A binder at this site had to cover aromatic and aliphatic side chains lying among lysines, arginines and exposed backbone. Burying nonpolar surface is favorable, but burying a polar group beside it is costly unless that group finds a partner. The target was the bacterial UPF0250 protein Alvin_2866, and the binder was an antibody Fv.

Target sequence: MSDQTETLMTFPCRFAVKAMGPAGRGLEAVVVEIVSRHAEGVDETAISVRESRGGKWIAVTLTFEAHSKPQLDAIYQELSAHELVAWAL

Starting design: VH: QVQLQQPGSELVRPGASVKLSCKASGYTLTGKEVHWVKQRPGQGLEWIGNIFSSDGETNYNEKFKRKATLTVDTSSNTAYMELSSLTSEDSAVYFCTVRPLRYWGQGTSVTVSS VL: DVVMTQTPLSLPVSLGDQASISCRSSQSLVDSDGSNRLHWYLQKPGQSPKLLIYKVSIRASGVPDRFSGSGSGTDFTLKISRVEAEDLGVYFCSQDLTDPITFGGGTKLEIK

Structure prediction before any mutation:
């Protein structure tokens, strides 16, 4: 039957967090620092950066191994509280 | 707790303008995007646009470019939307949201009445 | 604009039933990082929408585990395993991959 447990709550899994904010303000380091407080083995090789609006904005994507929903919630809470993070998802 | 305070209702005349407020508490708007959404009675949801509070840069749904003007006053932690040249089609509930579309105000019901 | 089509428009249920709501997008919602930018909201009468599930299958904080989401690309499903009275209201899907952000037309979950 359509049991939701496997599709919804299968940890550990590869998870990508994307954060957007102003270019040239160190957003890349902020994302790595925040995620590293909640996840092991995170380094700058897991990050990708894309520019938008003529280089004024960047979107930073960090892929890591997620182990629980509370871990994800804590990461998003810290990202959304940071003044350099306009949004995160 | 994140709270977005909006006035409950506004009664306005056709052709006038109205400026709707969205005051945040438990959440600092500096450096954040604020989004606005329209809901007409018995209708779905329409995204109006967003504003980035640090530099005032806006991104509008094309439908609302000549209808809505978004601003943010970070010193009062309040976002605003001004609706101009009001018609009966602007009668709706208008929501502000933050953490894009995660936390919503209770909405302001705008009634345009001749 | 990405068109979001929900079915059914109205879903009468008895308490304790399973409910299933479909959302289809006119374009793929797969982002460059492989995730799908599809979200579900519940709006109870007289209230603002509340986020239930983001990126297809991740429950927002405080959302009970009877809510589940699945799908990919253009086809997505929200399921409620045992409907409770507090679950009644209008459900919306939404995409935020491509501006403008767009919503499905809504599915009203109601007691039959």

All structures and effects on binding were computed, and none was measured. Numbering runs sequentially along each chain. Antibody residues are marked VH or VL, and unmarked residues belong to the target.

## Mutant 1: VL Y54R and S57Y

With VL Y54R and S57Y, predicted affinity decreased relative to the starting design. The framework residue VL Tyr54 had rested against Tyr76, and VL Ser57 in CDR-L2 against Leu8. The mutant had no reliable pose. Either a charge replacing the aromatic ring or extra bulk beside Leu8 could have been responsible.

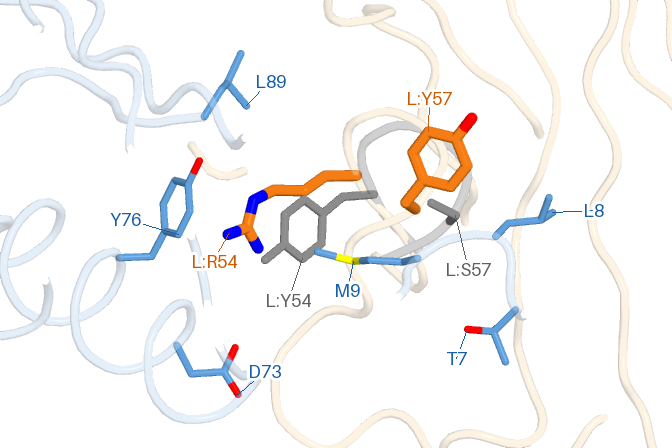
VL Y54R and S57Y near Leu8, Tyr76 and Leu89, with old side chains gray, new ones orange and target residues blue. Here and below, any dashes link polar atoms that lie close in one sampled model; the discussion ignores those that don't recur across predictions.

## Mutant 2: VH F52K and VL V56A

VH F52K with VL V56A came out far behind in the prediction. VH Phe52 in CDR-H2 had lain against Trp57 and Ala86, whereas VL Val56 had no consistent target contact. The complex could not be modelled with confidence. Lysine plausibly suited that nonpolar patch poorly, though the VL mutation might have disturbed its own loop.

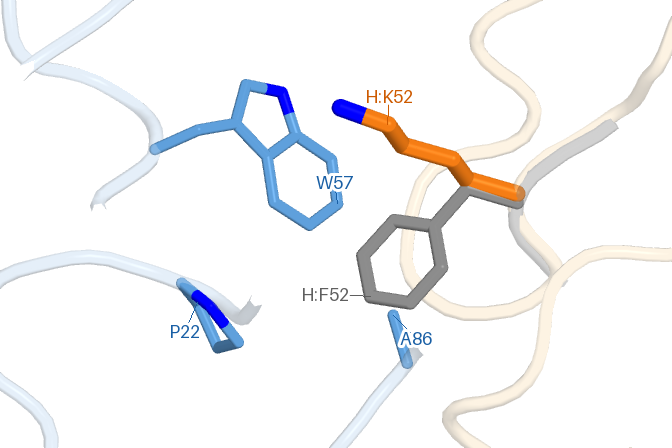
VH F52K near Trp57 and Ala86, overlaid on the earlier pose.

## Mutant 3: VH F52L and VL Y54H

Pairing VH F52L with VL Y54H sharply decreased predicted affinity. Both mutations shrank aromatic side chains, the first beside Trp57 and Ala86, the second beside Tyr76. No dependable pose emerged, so lost packing at either position remained only a possible explanation.

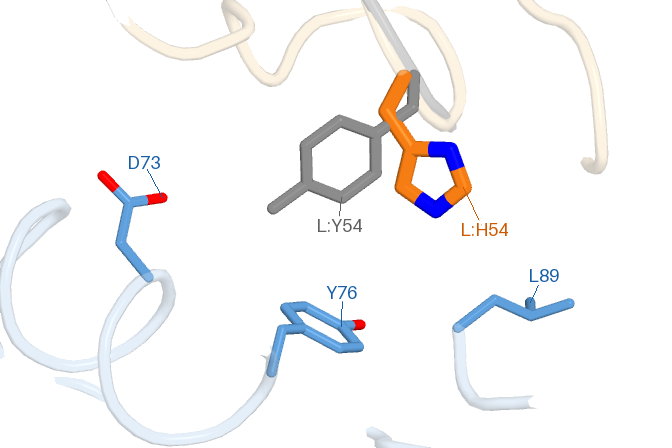
VL Y54H near Tyr76 and Leu89, overlaid on the earlier pose.

## Mutant 4: VL I58W and R59E

With VL I58W and R59E, both in CDR-L2, predicted affinity increased. VL Ile58 had packed only on Phe15, but the tryptophan spread across Met9, Phe11, Cys13, Phe15 and Leu72. VL Arg59 had hydrogen-bonded to Lys69 through its backbone, and the glutamate instead lay against that lysine.

The broad indole probably buried more nonpolar surface, and an acid may have suited Lys69 better, although no salt bridge appeared. Their shares could not be separated. Despite losing the hydrogen bond from VL Lys55 to Tyr76, this became the best design so far, and both mutations were carried forward.

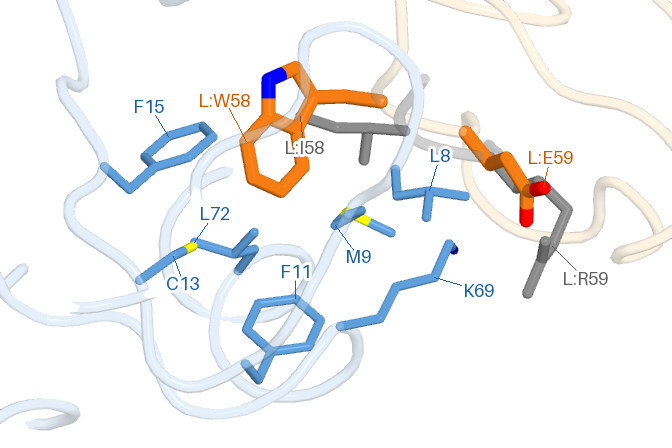
VL I58W and R59E among Met9, Phe11, Cys13, Phe15, Lys69 and Leu72.

## Mutant 5: VH P100S

VH P100S came out behind the best design so far in the prediction. This CDR-H3 proline had packed on Leu89, while serine only grazed Trp87, Ala88 and Leu89. VH Arg99 moved from Trp87 toward Tyr76 and Ser80, VH Glu33 lost a backbone hydrogen bond with Ala86, and VL Tyr54 left Leu89. The proline ring may have supplied both packing and a favorable loop shape in this background.

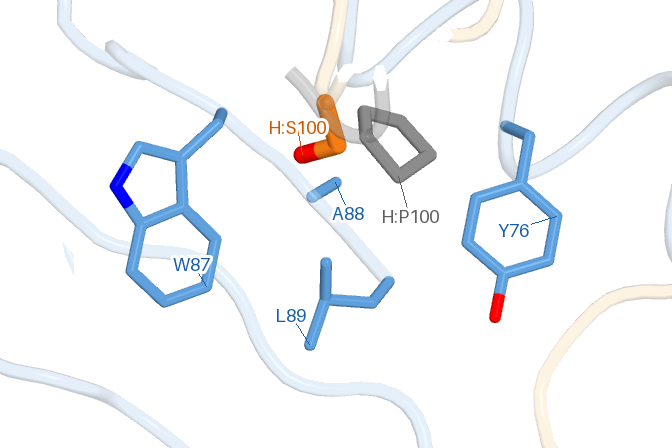
VH P100S beside Trp87, Ala88 and Leu89.

## Mutant 6: VL R37N and S61A

Predicted affinity decreased steeply with VL R37N and S61A. VL Arg37 in CDR-L1 had packed on Leu89 despite sitting near the like charge of Lys18. VL Ser61 had only brushed Lys69 and Asp73. The mutant's placement was uncertain, and any relief of repulsion evidently failed to pay off, perhaps because asparagine was too short to cover Leu89.

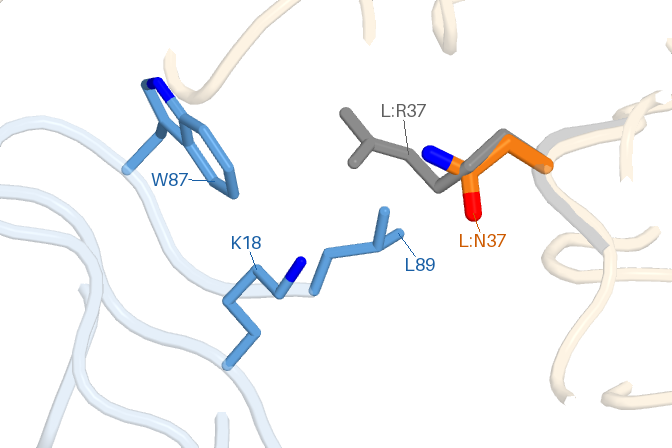
VL R37N near Lys18 and Leu89, overlaid on the earlier pose.

## Mutant 7: VH R99G and VL A60F

The mutant carrying VH R99G and VL A60F fell far behind in the prediction. VH Arg99 had leaned on Trp87, and the backbone of VL Ala60 had hydrogen-bonded to Lys69. No credible pose was found. Glycine could have loosened CDR-H3, or phenylalanine could have crowded CDR-L2.

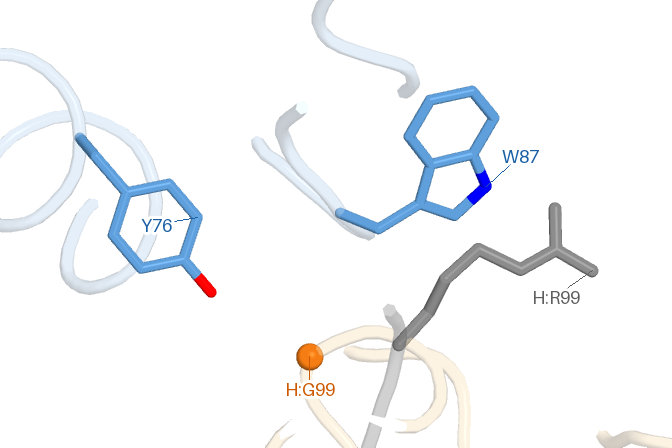
VH R99G near Tyr76 and Trp87.

## Mutant 8: VL D33L

VL D33L alone caused a large decrease in predicted affinity. The CDR-L1 aspartate had touched Ala16 and Thr61, and with leucine the binding geometry was unresolved. Those contacts did not readily explain so large a loss. The carboxylate may have helped to shape the loop or offset the charge of nearby Lys18.

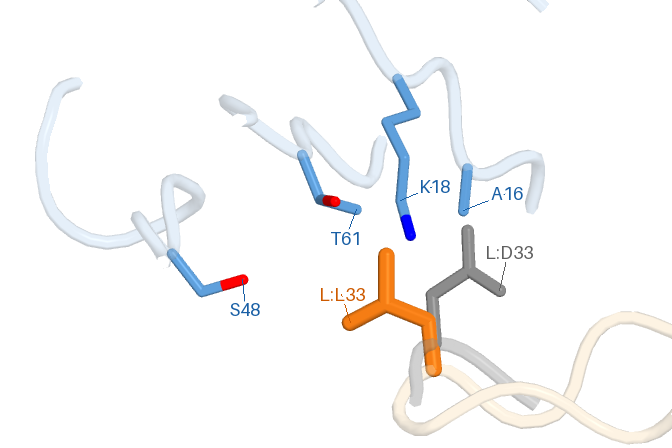
VL D33L near Ala16, Lys18 and Thr61, overlaid on the earlier pose.

## Mutant 9: VH R102W and VL D31S

Combining VH R102W and VL D31S left the mutant far behind in the prediction. VH Arg102 in CDR-H3 had scarcely reached Tyr76, but VL Asp31 had formed a salt bridge with Lys18. Serine could not replace that charge, a plausible reason why no reliable pose remained, though the bulky tryptophan may have contributed.

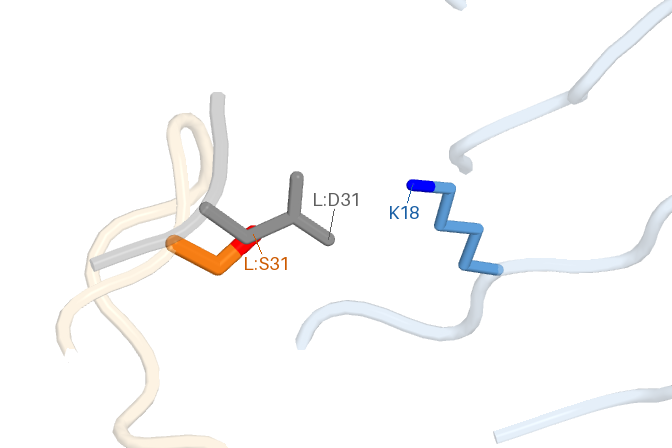
VL D31S beside Lys18.

## Mutant 10: VH G31Q and VL S32F

VH G31Q plus VL S32F greatly decreased predicted affinity. VH Gly31 in CDR-H1 had skimmed Glu83, Val85 and Ala86, and VL Ser32 had sat against Arg50. Both mutations enlarged small residues close to the target, so crowding was possible, but the model was too uncertain to show it.

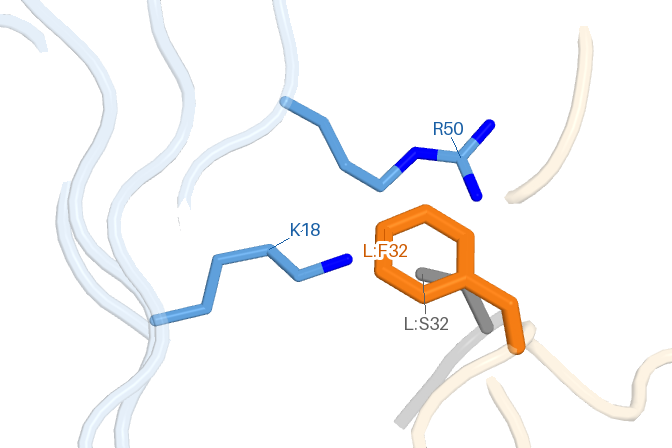
VL S32F near Lys18 and Arg50, overlaid on the earlier pose.

## Mutant 11: VH T30I and P100A

VH T30I with P100A came out behind in the prediction. VH position 30 made only glancing contact with Glu83 before and after. Alanine gave up the proline's packing on Leu89, and the contacts lost nearby matched those lost with serine in mutant 5. That resemblance pointed to proline removal as the likelier cause. A hydrogen bond gained between VH Glu57 and Trp57 did not compensate.

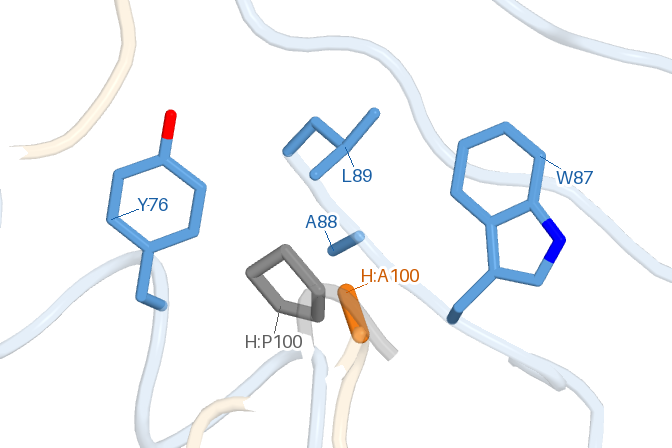
VH P100A beside Trp87, Ala88 and Leu89.

## Mutant 12: VH S54I and VL Y54D

A large decrease in predicted affinity followed VH S54I and VL Y54D. VH Ser54 in CDR-H2 had been at the fringe of Trp57, while VL Tyr54 had packed on Leu89 in the best design so far. The mutant lacked a trustworthy pose. A short, charged aspartate would be a poor cover for leucine, although the isoleucine's effect was unknown.

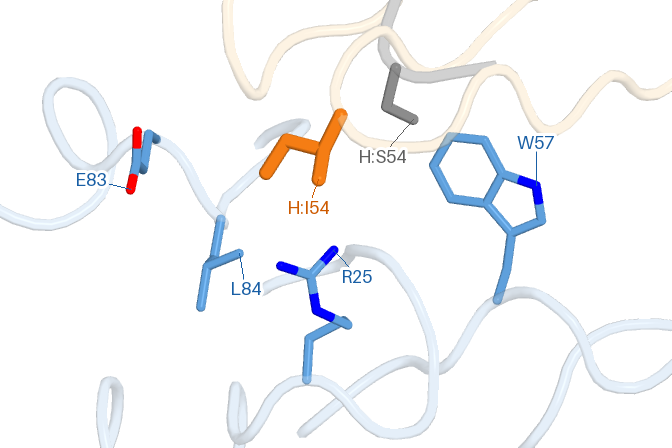
VH S54I near Trp57, Glu83 and Leu84.

## Mutant 13: VH R99N

VH R99N came out ahead in the prediction. Where arginine had packed on Trp87, asparagine hydrogen-bonded to Ser80 and the backbone of Ala88. Its compact amide, able to donate and accept hydrogen bonds, seemed to suit this exposed stretch of strand.

VH Pro100 also settled against Trp87, and hydrogen bonds formed from VL Ser32 to Arg50 and VL Lys55 to Tyr76. The backbone bond between VH Glu33 and Ala86 and the packing of VL Tyr54 on Leu89 were lost. The mutation joined the best design so far.

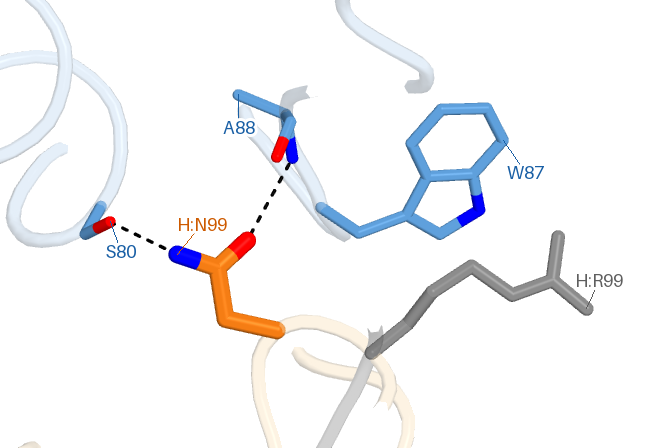
VH R99N beside Ser80, Trp87 and Ala88.

## Mutant 14: VH F52M and P100S

With VH F52M and P100S, predicted affinity increased. Methionine kept the phenylalanine's contacts with Trp57 and Ala86 and also reached Met20, perhaps through its long, flexible side chain. Serine surrendered the proline's packing on Trp87 and Leu89. Elsewhere, VL Tyr54 regained Leu89, VH Arg102 met Tyr76, and VL Asp33 formed a salt bridge with Lys18, while VL Lys55 lost its bond to Tyr76.

P100S had been unfavorable in mutant 5, so methionine may have outweighed its cost, or VH Asn99 may have changed what the loop needed. Neither mutation was tested alone in this background. Both were kept in the best design so far.

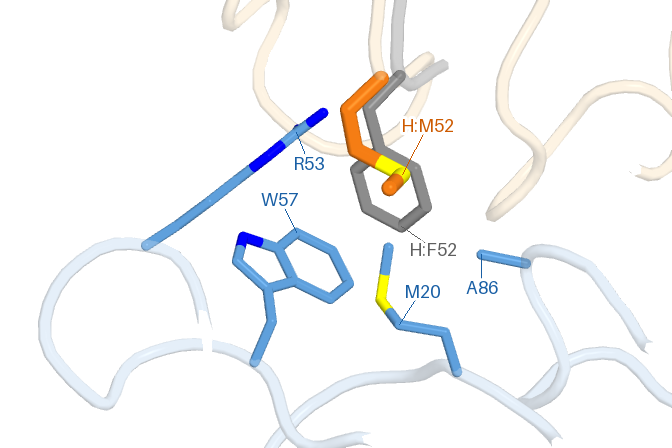
VH F52M beside Met20, Trp57 and Ala86.

## Mutant 15: VH D55T and VL Y54T

VH D55T and VL Y54T together came out far behind in the prediction. VH Asp55 in CDR-H2 had formed a salt bridge with Lys56, and VL Tyr54 had spanned Tyr76 and Leu89. Threonine offered neither the charge nor the reach, and either loss might explain the absence of a well-defined complex.

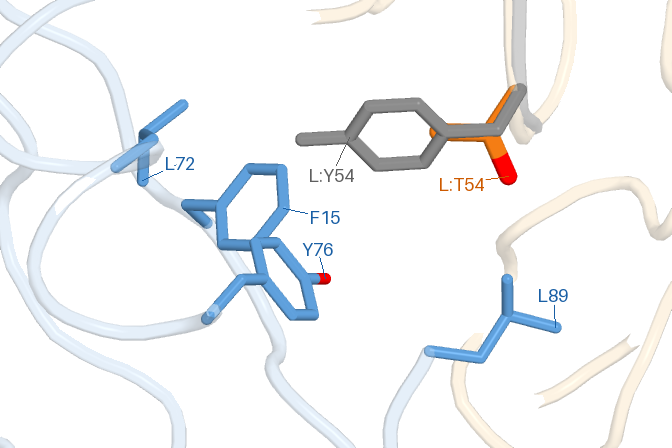
VL Y54T near Tyr76 and Leu89, overlaid on the earlier pose.

## Mutant 16: VL W58I and E59R

Predicted affinity decreased when VL W58I and E59R restored the starting residues. Isoleucine retained Met9 and Phe15 but lost Phe11, Cys13 and Leu72. Arginine exchanged the glutamate's packing on Met9 and Lys69 for a backbone hydrogen bond to Lys69, and VL Ala60 lost its own bond to that lysine. This supported the pair from mutant 4, again without separating them.

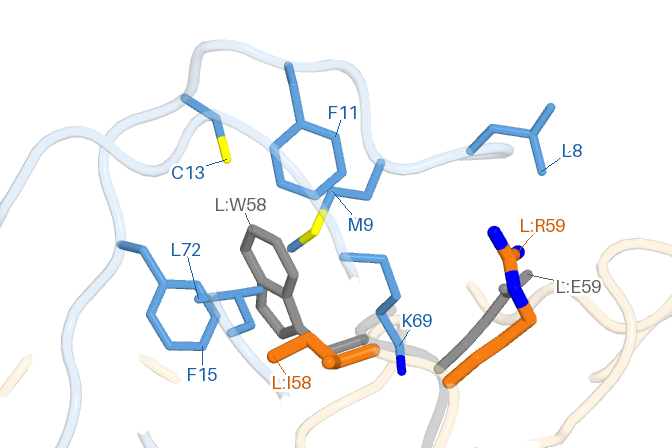
VL W58I and E59R among Met9, Phe11, Cys13, Phe15, Lys69 and Leu72.

## Mutant 17: VL H39R and Y54I

VL H39R with Y54I decreased predicted affinity by a wide margin. VL His39 in CDR-L1 had packed on Leu89, which arginine hardly reached, and isoleucine kept neither of the tyrosine's contacts with Tyr76 and Leu89. VL Trp58 shifted toward Tyr76 and away from Phe11 and Cys13, and the salt bridge from VL Asp33 to Lys18 disappeared. Poorer packing around Leu89 apparently unsettled neighboring contacts.

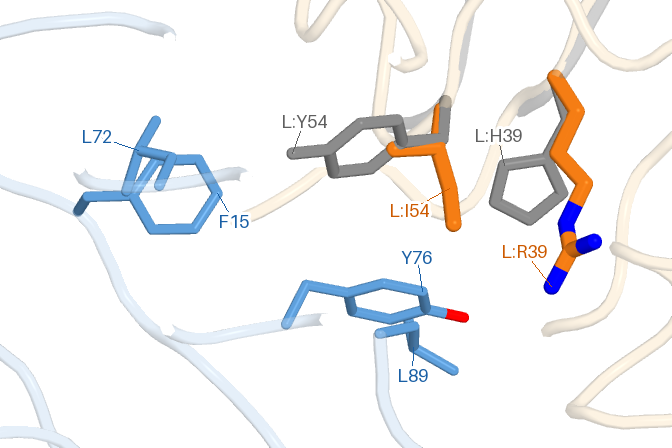
VL Y54I and H39R near Phe15, Leu72, Tyr76 and Leu89.

## The resulting design

Mutant 14 was the best overall, carrying VH F52M, R99N and P100S with VL I58W and R59E. It had a confidently modelled interface and came out far ahead of the starting design in the prediction.

Final design: VH: QVQLQQPGSELVRPGASVKLSCKASGYTLTGKEVHWVKQRPGQGLEWIGNIMSSDGETNYNEKFKRKATLTVDTSSNTAYMELSSLTSEDSAVYFCTVNSLRYWGQGTSVTVSS VL: DVVMTQTPLSLPVSLGDQASISCRSSQSLVDSDGSNRLHWYLQKPGQSPKLLIYKVSWEASGVPDRFSGSGSGTDFTLKISRVEAEDLGVYFCSQDLTDPITFGGGTKLEIK

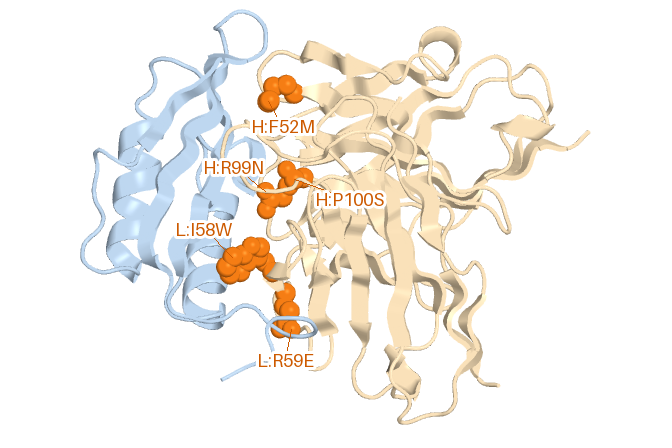
The whole final complex, with the target pale blue, the binder pale orange and side chains that differ from the start as orange spheres.

## What this target wants

The predictions favored a broad aromatic at VL 58 over Met9, Phe11, Cys13, Phe15 and Leu72, paired with glutamate at VL 59 beside Lys69. They favored a flexible nonpolar side chain at VH 52 against Met20, Trp57 and Ala86, and a small amide at VH 99 bonding to the Ala88 backbone. Serine at VH 100 was favored only alongside those two VH mutations.

The favored design also kept VL Tyr54 against Tyr76 and Leu89, with VL Arg37, His39 and Lys55 around that leucine. Acids met the target's positive charges: VL Asp31 and Asp33 at Lys18, VH Asp55 at Lys56, and VH Glu33 at Arg53. VH Lys32 bonded to the backbone of Ser80, His82 and Val85.

The predictions argued against replacing VL Tyr54, neutralizing the aspartates, or adding bulk at small interface residues. Most of these warnings came from paired mutations, and only VL D33L isolated one of them.